# Design review: a minibinder for methylated-DNA--protein-cysteine methyltransferase

The starting design is a 63-residue minibinder that lays its first and third helices against methylated-DNA--protein-cysteine methyltransferase from Cytophagales. All structures and outcomes here are computed predictions, not measurements.

Target sequence: MKETVVITSPLGNIRLVAADGFLLSCSFTEEPVTEKINNLFFLDIISQLNRYFDGDLRVFDIPVAIGGSTFQKKVWMEVNKIPFGQTASYQEIANALSKPTAARAVGAANGTNPLLIVIPCHRIIASTGELTGYAGGLWRKLKLLQMEAIDQPGQQYNLGF

Starting design: QPLTPEEAVRMSQYTFLIEDPDERLAAMQEVYDALRRAPDEALSPTQRVLRDVLERQLAAARQ

On binder helix 1, V9 and Q13 follow the target loop from D61 to V64, while Y14, F16 and L17 gather around target M77. On binder helix 3, P45 and T46 meet the target helix carrying D44, and Q47 hydrogen-bonds to target D61. Further along, binder V49, L50 and V53 cover target F41, F22, P63 and D20.

## Round 1: Q13→I/E19→R/L50→V

Together, Q13→I/E19→R/L50→V are predicted to be very harmful. Binder Q13 hydrogen-bonds to target N80 and the I62 backbone, L50 rests on target F22 and P63, and E19 only grazes target T70. The variant has no reliable placement. Isoleucine cannot make those bonds and valine shortens a hydrophobic contact, but neither can be singled out. The starting sequence remains the working design.

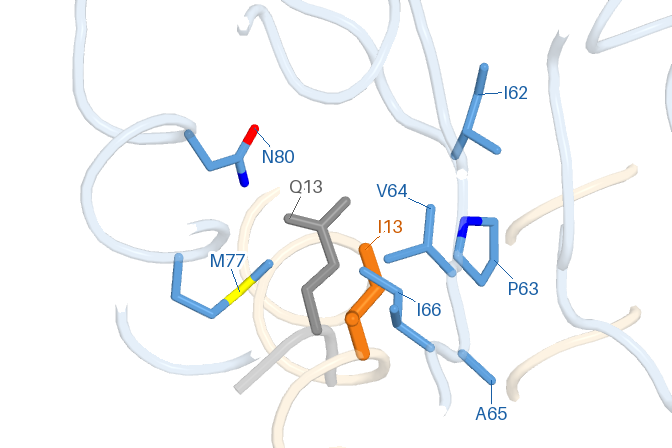
Q13→I is laid onto the earlier pose near target I62, V64 and N80, with the old side chain gray, the new one orange and target residues blue. The close-ups each come from a single predicted structure, whose polar contacts are dashed; the discussion ignores those that don't recur across predictions.

## Round 2: P45→W/L50→F

With P45→W/L50→F, the design is far less likely to bind, by the model. Binder P45 lies against target L40 and D44, and L50 against target F22 and P63. With aromatics at both sites, no dependable complex emerges, perhaps because one or both are too bulky. Neither is kept.

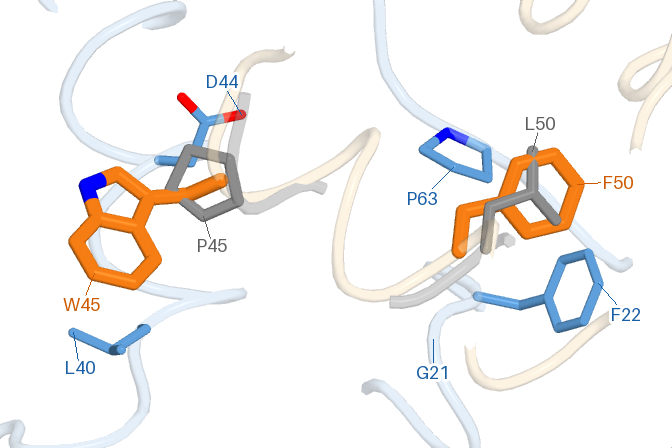
P45→W/L50→F is shown with target F22, L40, D44 and P63.

## Round 3: P45→K

P45→K alone is expected to hurt badly. Lysine could in principle pair with target D44, yet the binder loses its defined position. Proline stays: its compact ring may suit both the start of helix 3 and the surface of target L40 and D44.

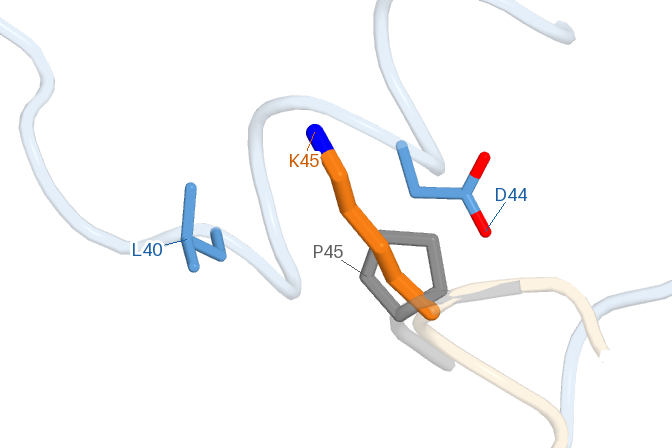
P45→K is shown beside target L40 and D44.

## Round 4: R10→S

R10→S is predicted to be very harmful and is dropped. Binder R10, on helix 1, only brushes target V59 and N80, so its contacts do not explain why the serine variant cannot be placed reliably.

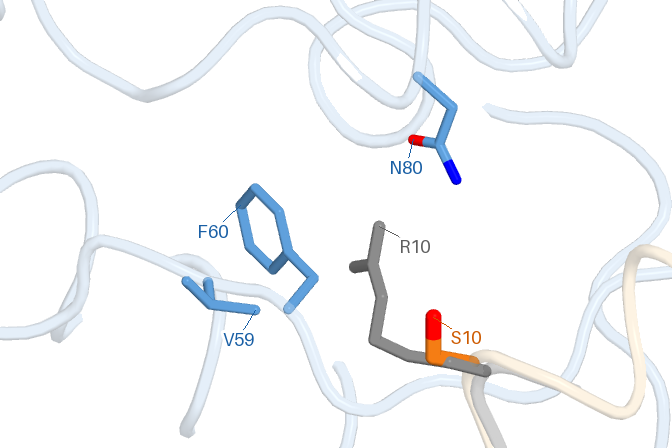
R10→S appears with target V59, F60 and N80.

## Round 5: V9→L/L17→A

The pair V9→L/L17→A makes binding much less likely, by the model. Binder V9 fits against target D61, I62 and P63, while L17 lies across target K73, K74 and M77. No convincing arrangement survives. Crowding at the loop or lost hydrophobic cover on the helix could be responsible, and both mutations are discarded.

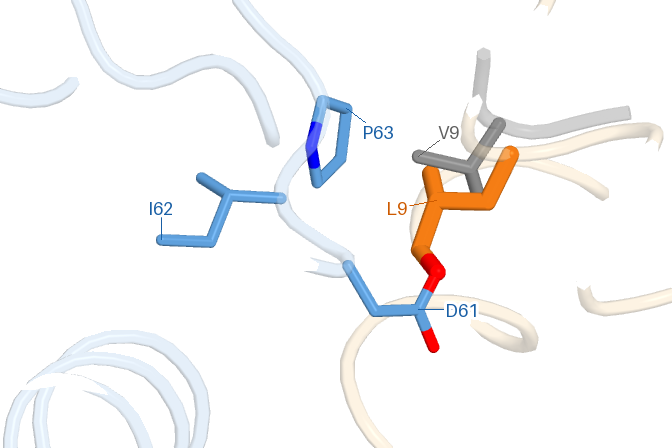
V9→L is drawn against target D61, I62 and P63.

## Round 6: V53→I

V53→I is expected to hurt severely and is not kept. Binder V53 touches target D20 from helix 3, and adding a single carbon leaves the binding mode uncertain. That contact does not account for so large an effect.

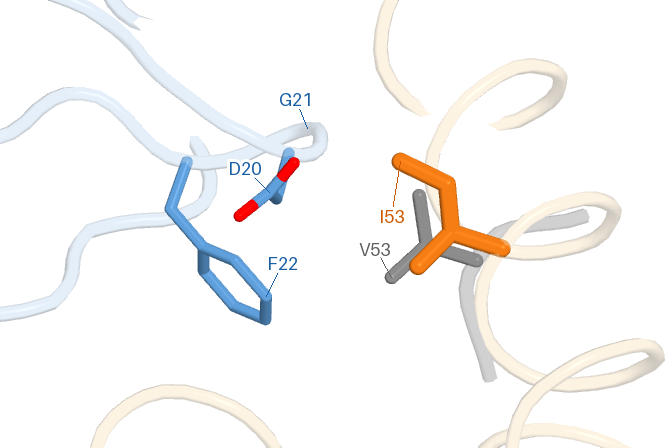
V53→I is shown near target D20, G21 and F22.

## Round 7: T46→V

T46→V is predicted to be helpful and enters the working design. Binder T46 sits against target F41, D44 and P63, with side-chain hydrogen bonds to D44 and the D61 backbone. Valine gives up those bonds but retains the packing and the bond from its own backbone to D44. Swapping hydroxyl for methyl preserves the shape, and probably suits the nonpolar faces of F41 and P63 better.

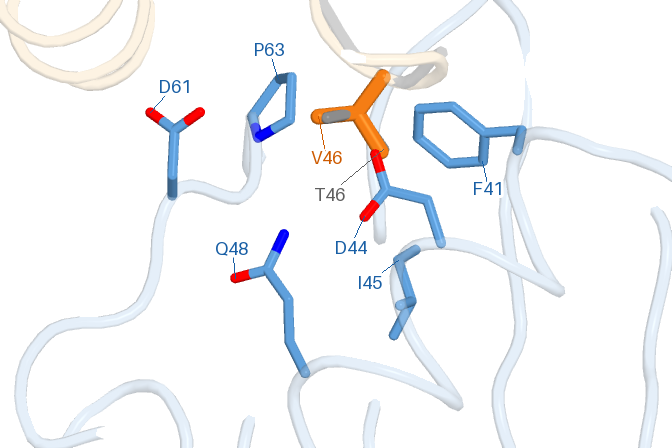
T46→V is shown among target F41, D44, D61 and P63.

## Round 8: V46→K

By the model, V46→K leaves the design far less likely to bind. The valine's fit against target F41 and P63 gives way to an unresolved complex. A long, charged side chain seems ill suited here, even with target D44 nearby, and valine stays.

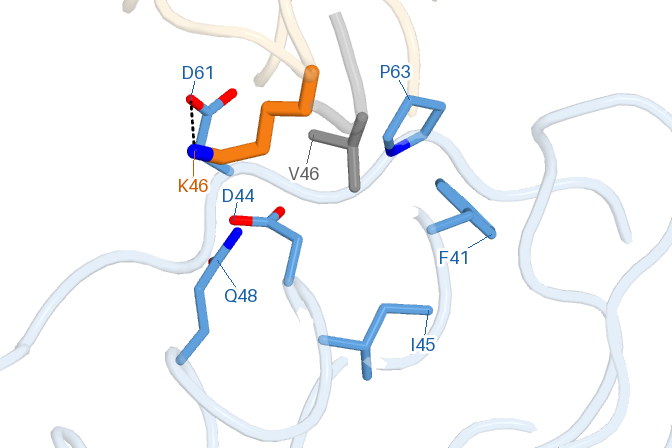
V46→K appears with target F41, D44 and P63.

## Round 9: V53→M

V53→M is predicted to be harmless, with no clear gain. Methionine leans on target D20 just as valine does, so size alone seems not to explain the earlier isoleucine result, although that arose before T46→V. The working design keeps V53.

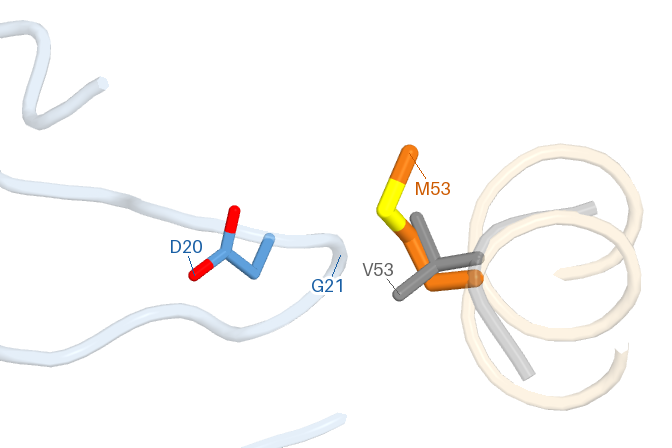
V53→M is drawn beside target D20 and G21.

## Round 10: Y14→E/L17→A/Q57→Y

The combination Y14→E/L17→A/Q57→Y is expected to hurt greatly and is set aside. Binder Y14 and L17 cover target M77, L17 also reaches target K73, and Q57 has no consistent partner. The variant finds no trustworthy placement. Uncovering the hydrophobic M77 is a plausible cause, and L17→A also features in round 5, but neither round isolates it.

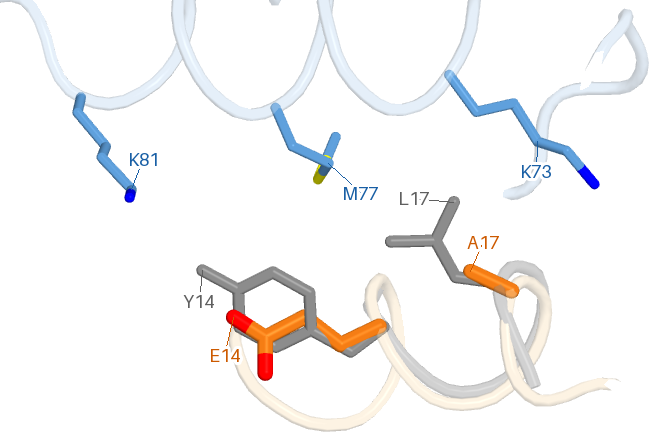
Y14→E/L17→A is laid onto the earlier pose near target K73, M77 and K81.

## Round 11: V46→M

V46→M is predicted to be very harmful, so valine is retained. Methionine is nonpolar, yet no dependable interface replaces valine's contacts with target F41, D44 and P63. Taken with the lysine result, this suggests that the site has room only for a short side chain.

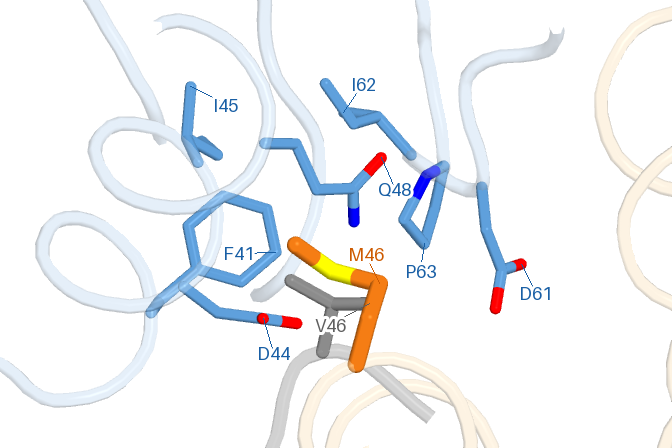
V46→M is shown among target F41, D44, I45 and P63.

## Round 12: V9→M/P45→Q/V46→W

With V9→M/P45→Q/V46→W, modelled binding becomes far less likely. These mutations enlarge compact binder residues that face the target's D61–P63 loop and its helix at L40, F41 and D44, and the complex becomes uncertain. Crowding would agree with earlier rounds, though the blame cannot be divided. None is carried forward.

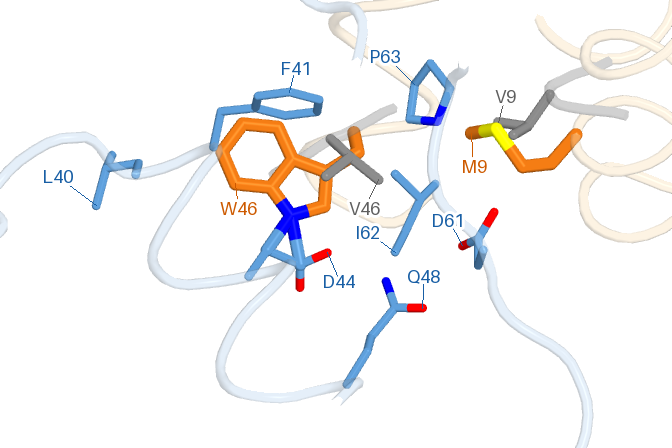
V9→M/V46→W appears with target F41, D44, D61, I62 and P63.

## Round 13: Q13→N/F16→M

Q13→N/F16→M is expected to help greatly, and both mutations are adopted. Binder Q13 bridges target N80 and the I62 backbone. The shorter asparagine gives up N80, hydrogen-bonds to the backbones of both I62 and V64, and nestles against P63 and V64. An amide can both donate and accept hydrogen bonds, which suits an exposed loop backbone.

Binder F16, which in the working design has come to lie against target F22 and A65, becomes a methionine touching target V64, I66, K73 and M77. Its flexible chain may better fit the space between loop and helix. Either mutation, or both, could supply the gain.

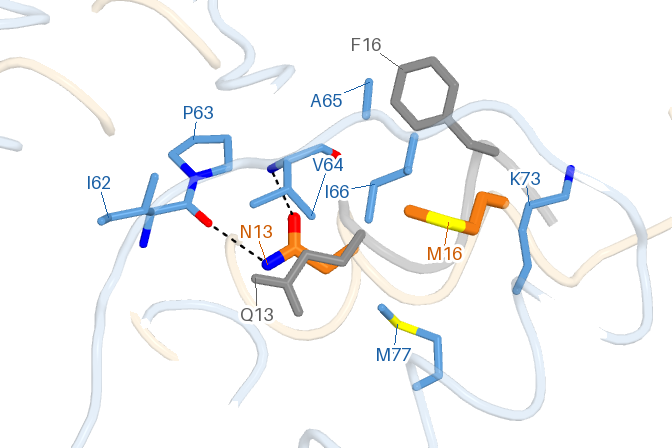
Q13→N/F16→M is shown with target I62, V64, I66, K73 and M77.

## Round 14: E6→R

E6→R makes the design more likely to bind, by the model, and is kept. Binder E6 holds a negative charge close to target D61. Arginine instead lies along D61, forms a salt bridge with it and hydrogen-bonds to the target V59 backbone. Turning repulsion into attraction is the likely benefit.

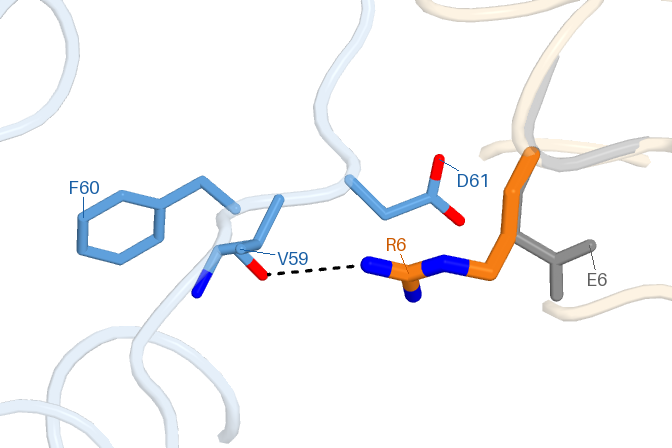
E6→R is drawn beside target V59, F60 and D61.

## Round 15: Q1→S/V49→G/V53→A

Q1→S/V49→G/V53→A is predicted to be helpful, and the whole set joins the working design. Binder position 1 has no lasting contact before or after. Where binder V49 rests on target F41, glycine only skims F41 and G21, and binder position 53 moves from target D20 to F22. Elsewhere, binder V46 gains contact with target I45, while binder Y14 loses target K81. Smaller side chains may let helix 3 settle closer, though no single mutation can be credited.

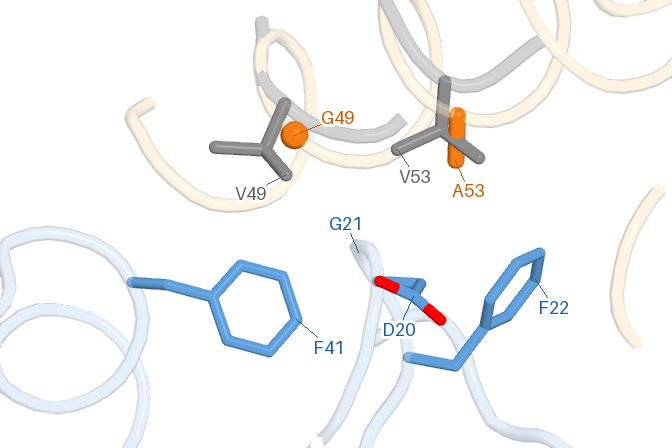
V49→G/V53→A is shown with target D20, G21, F22 and F41.

## Round 16: L50→F

L50→F is expected to hurt, and leucine stays. Phenylalanine meets the same target residues, F22 and P63, and binder Q57 even gains a hydrogen bond to the target D20 backbone. The contacts do not explain the decline, though the rigid ring may fit less comfortably.

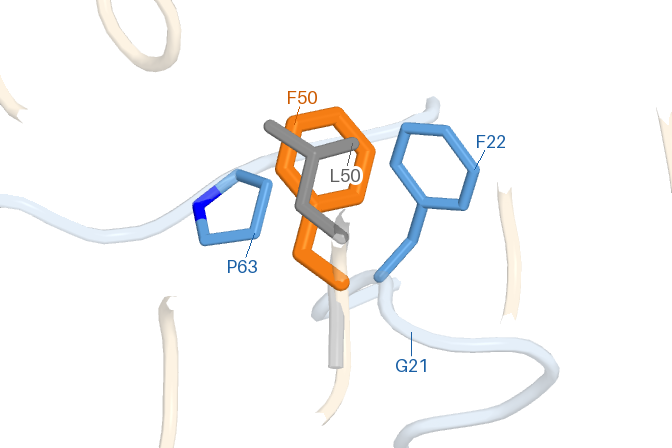
L50→F appears beside target G21, F22 and P63.

## The final design and what the target wants

The best design overall comes from round 15 and carries Q1→S/E6→R/Q13→N/F16→M/T46→V/V49→G/V53→A. By the model, it is far more likely to bind than the start, and its interface is predicted with confidence.

Final design: SPLTPREAVRMSNYTMLIEDPDERLAAMQEVYDALRRAPDEALSPVQRGLRDALERQLAAARQ

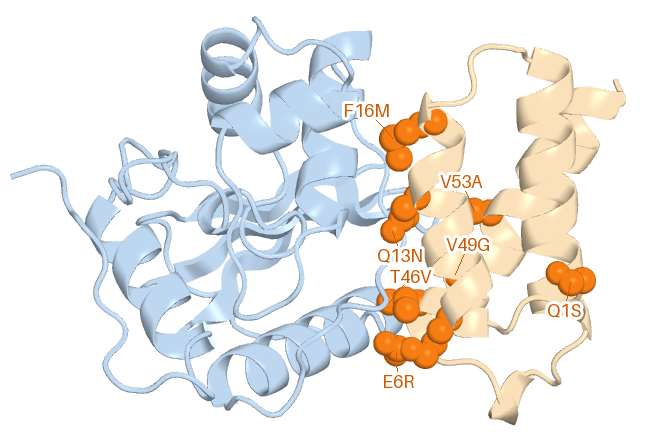
The whole final complex is shown with the target pale blue, the binder pale orange and side chains that differ from the start as orange spheres.

On binder helix 1, the predictions favor a positive charge at position 6 facing target D61, a compact valine at 9, and a short amide at 13 bonding to the target's I62 and V64 backbone. Binder Y14, M16 and L17 provide hydrophobic cover around target I66, K73 and M77. The evidence for N13 and M16 is shared.

On helix 3, they favor proline at 45, a small nonpolar residue at 46 against target F41 and P63, and leucine at 50 against target F22 and P63. Small residues at 49 and 53 are supported as part of a combined change. Binder S44, just before this helix, and Q47 add hydrogen bonds to target D44 and D61, respectively.

The predictions argue against glutamate at binder position 6, serine at 10, lysine at 45, long side chains at 46, phenylalanine at 50 and isoleucine at 53. Trimming L17 also looks risky, although that evidence comes only from combined mutations.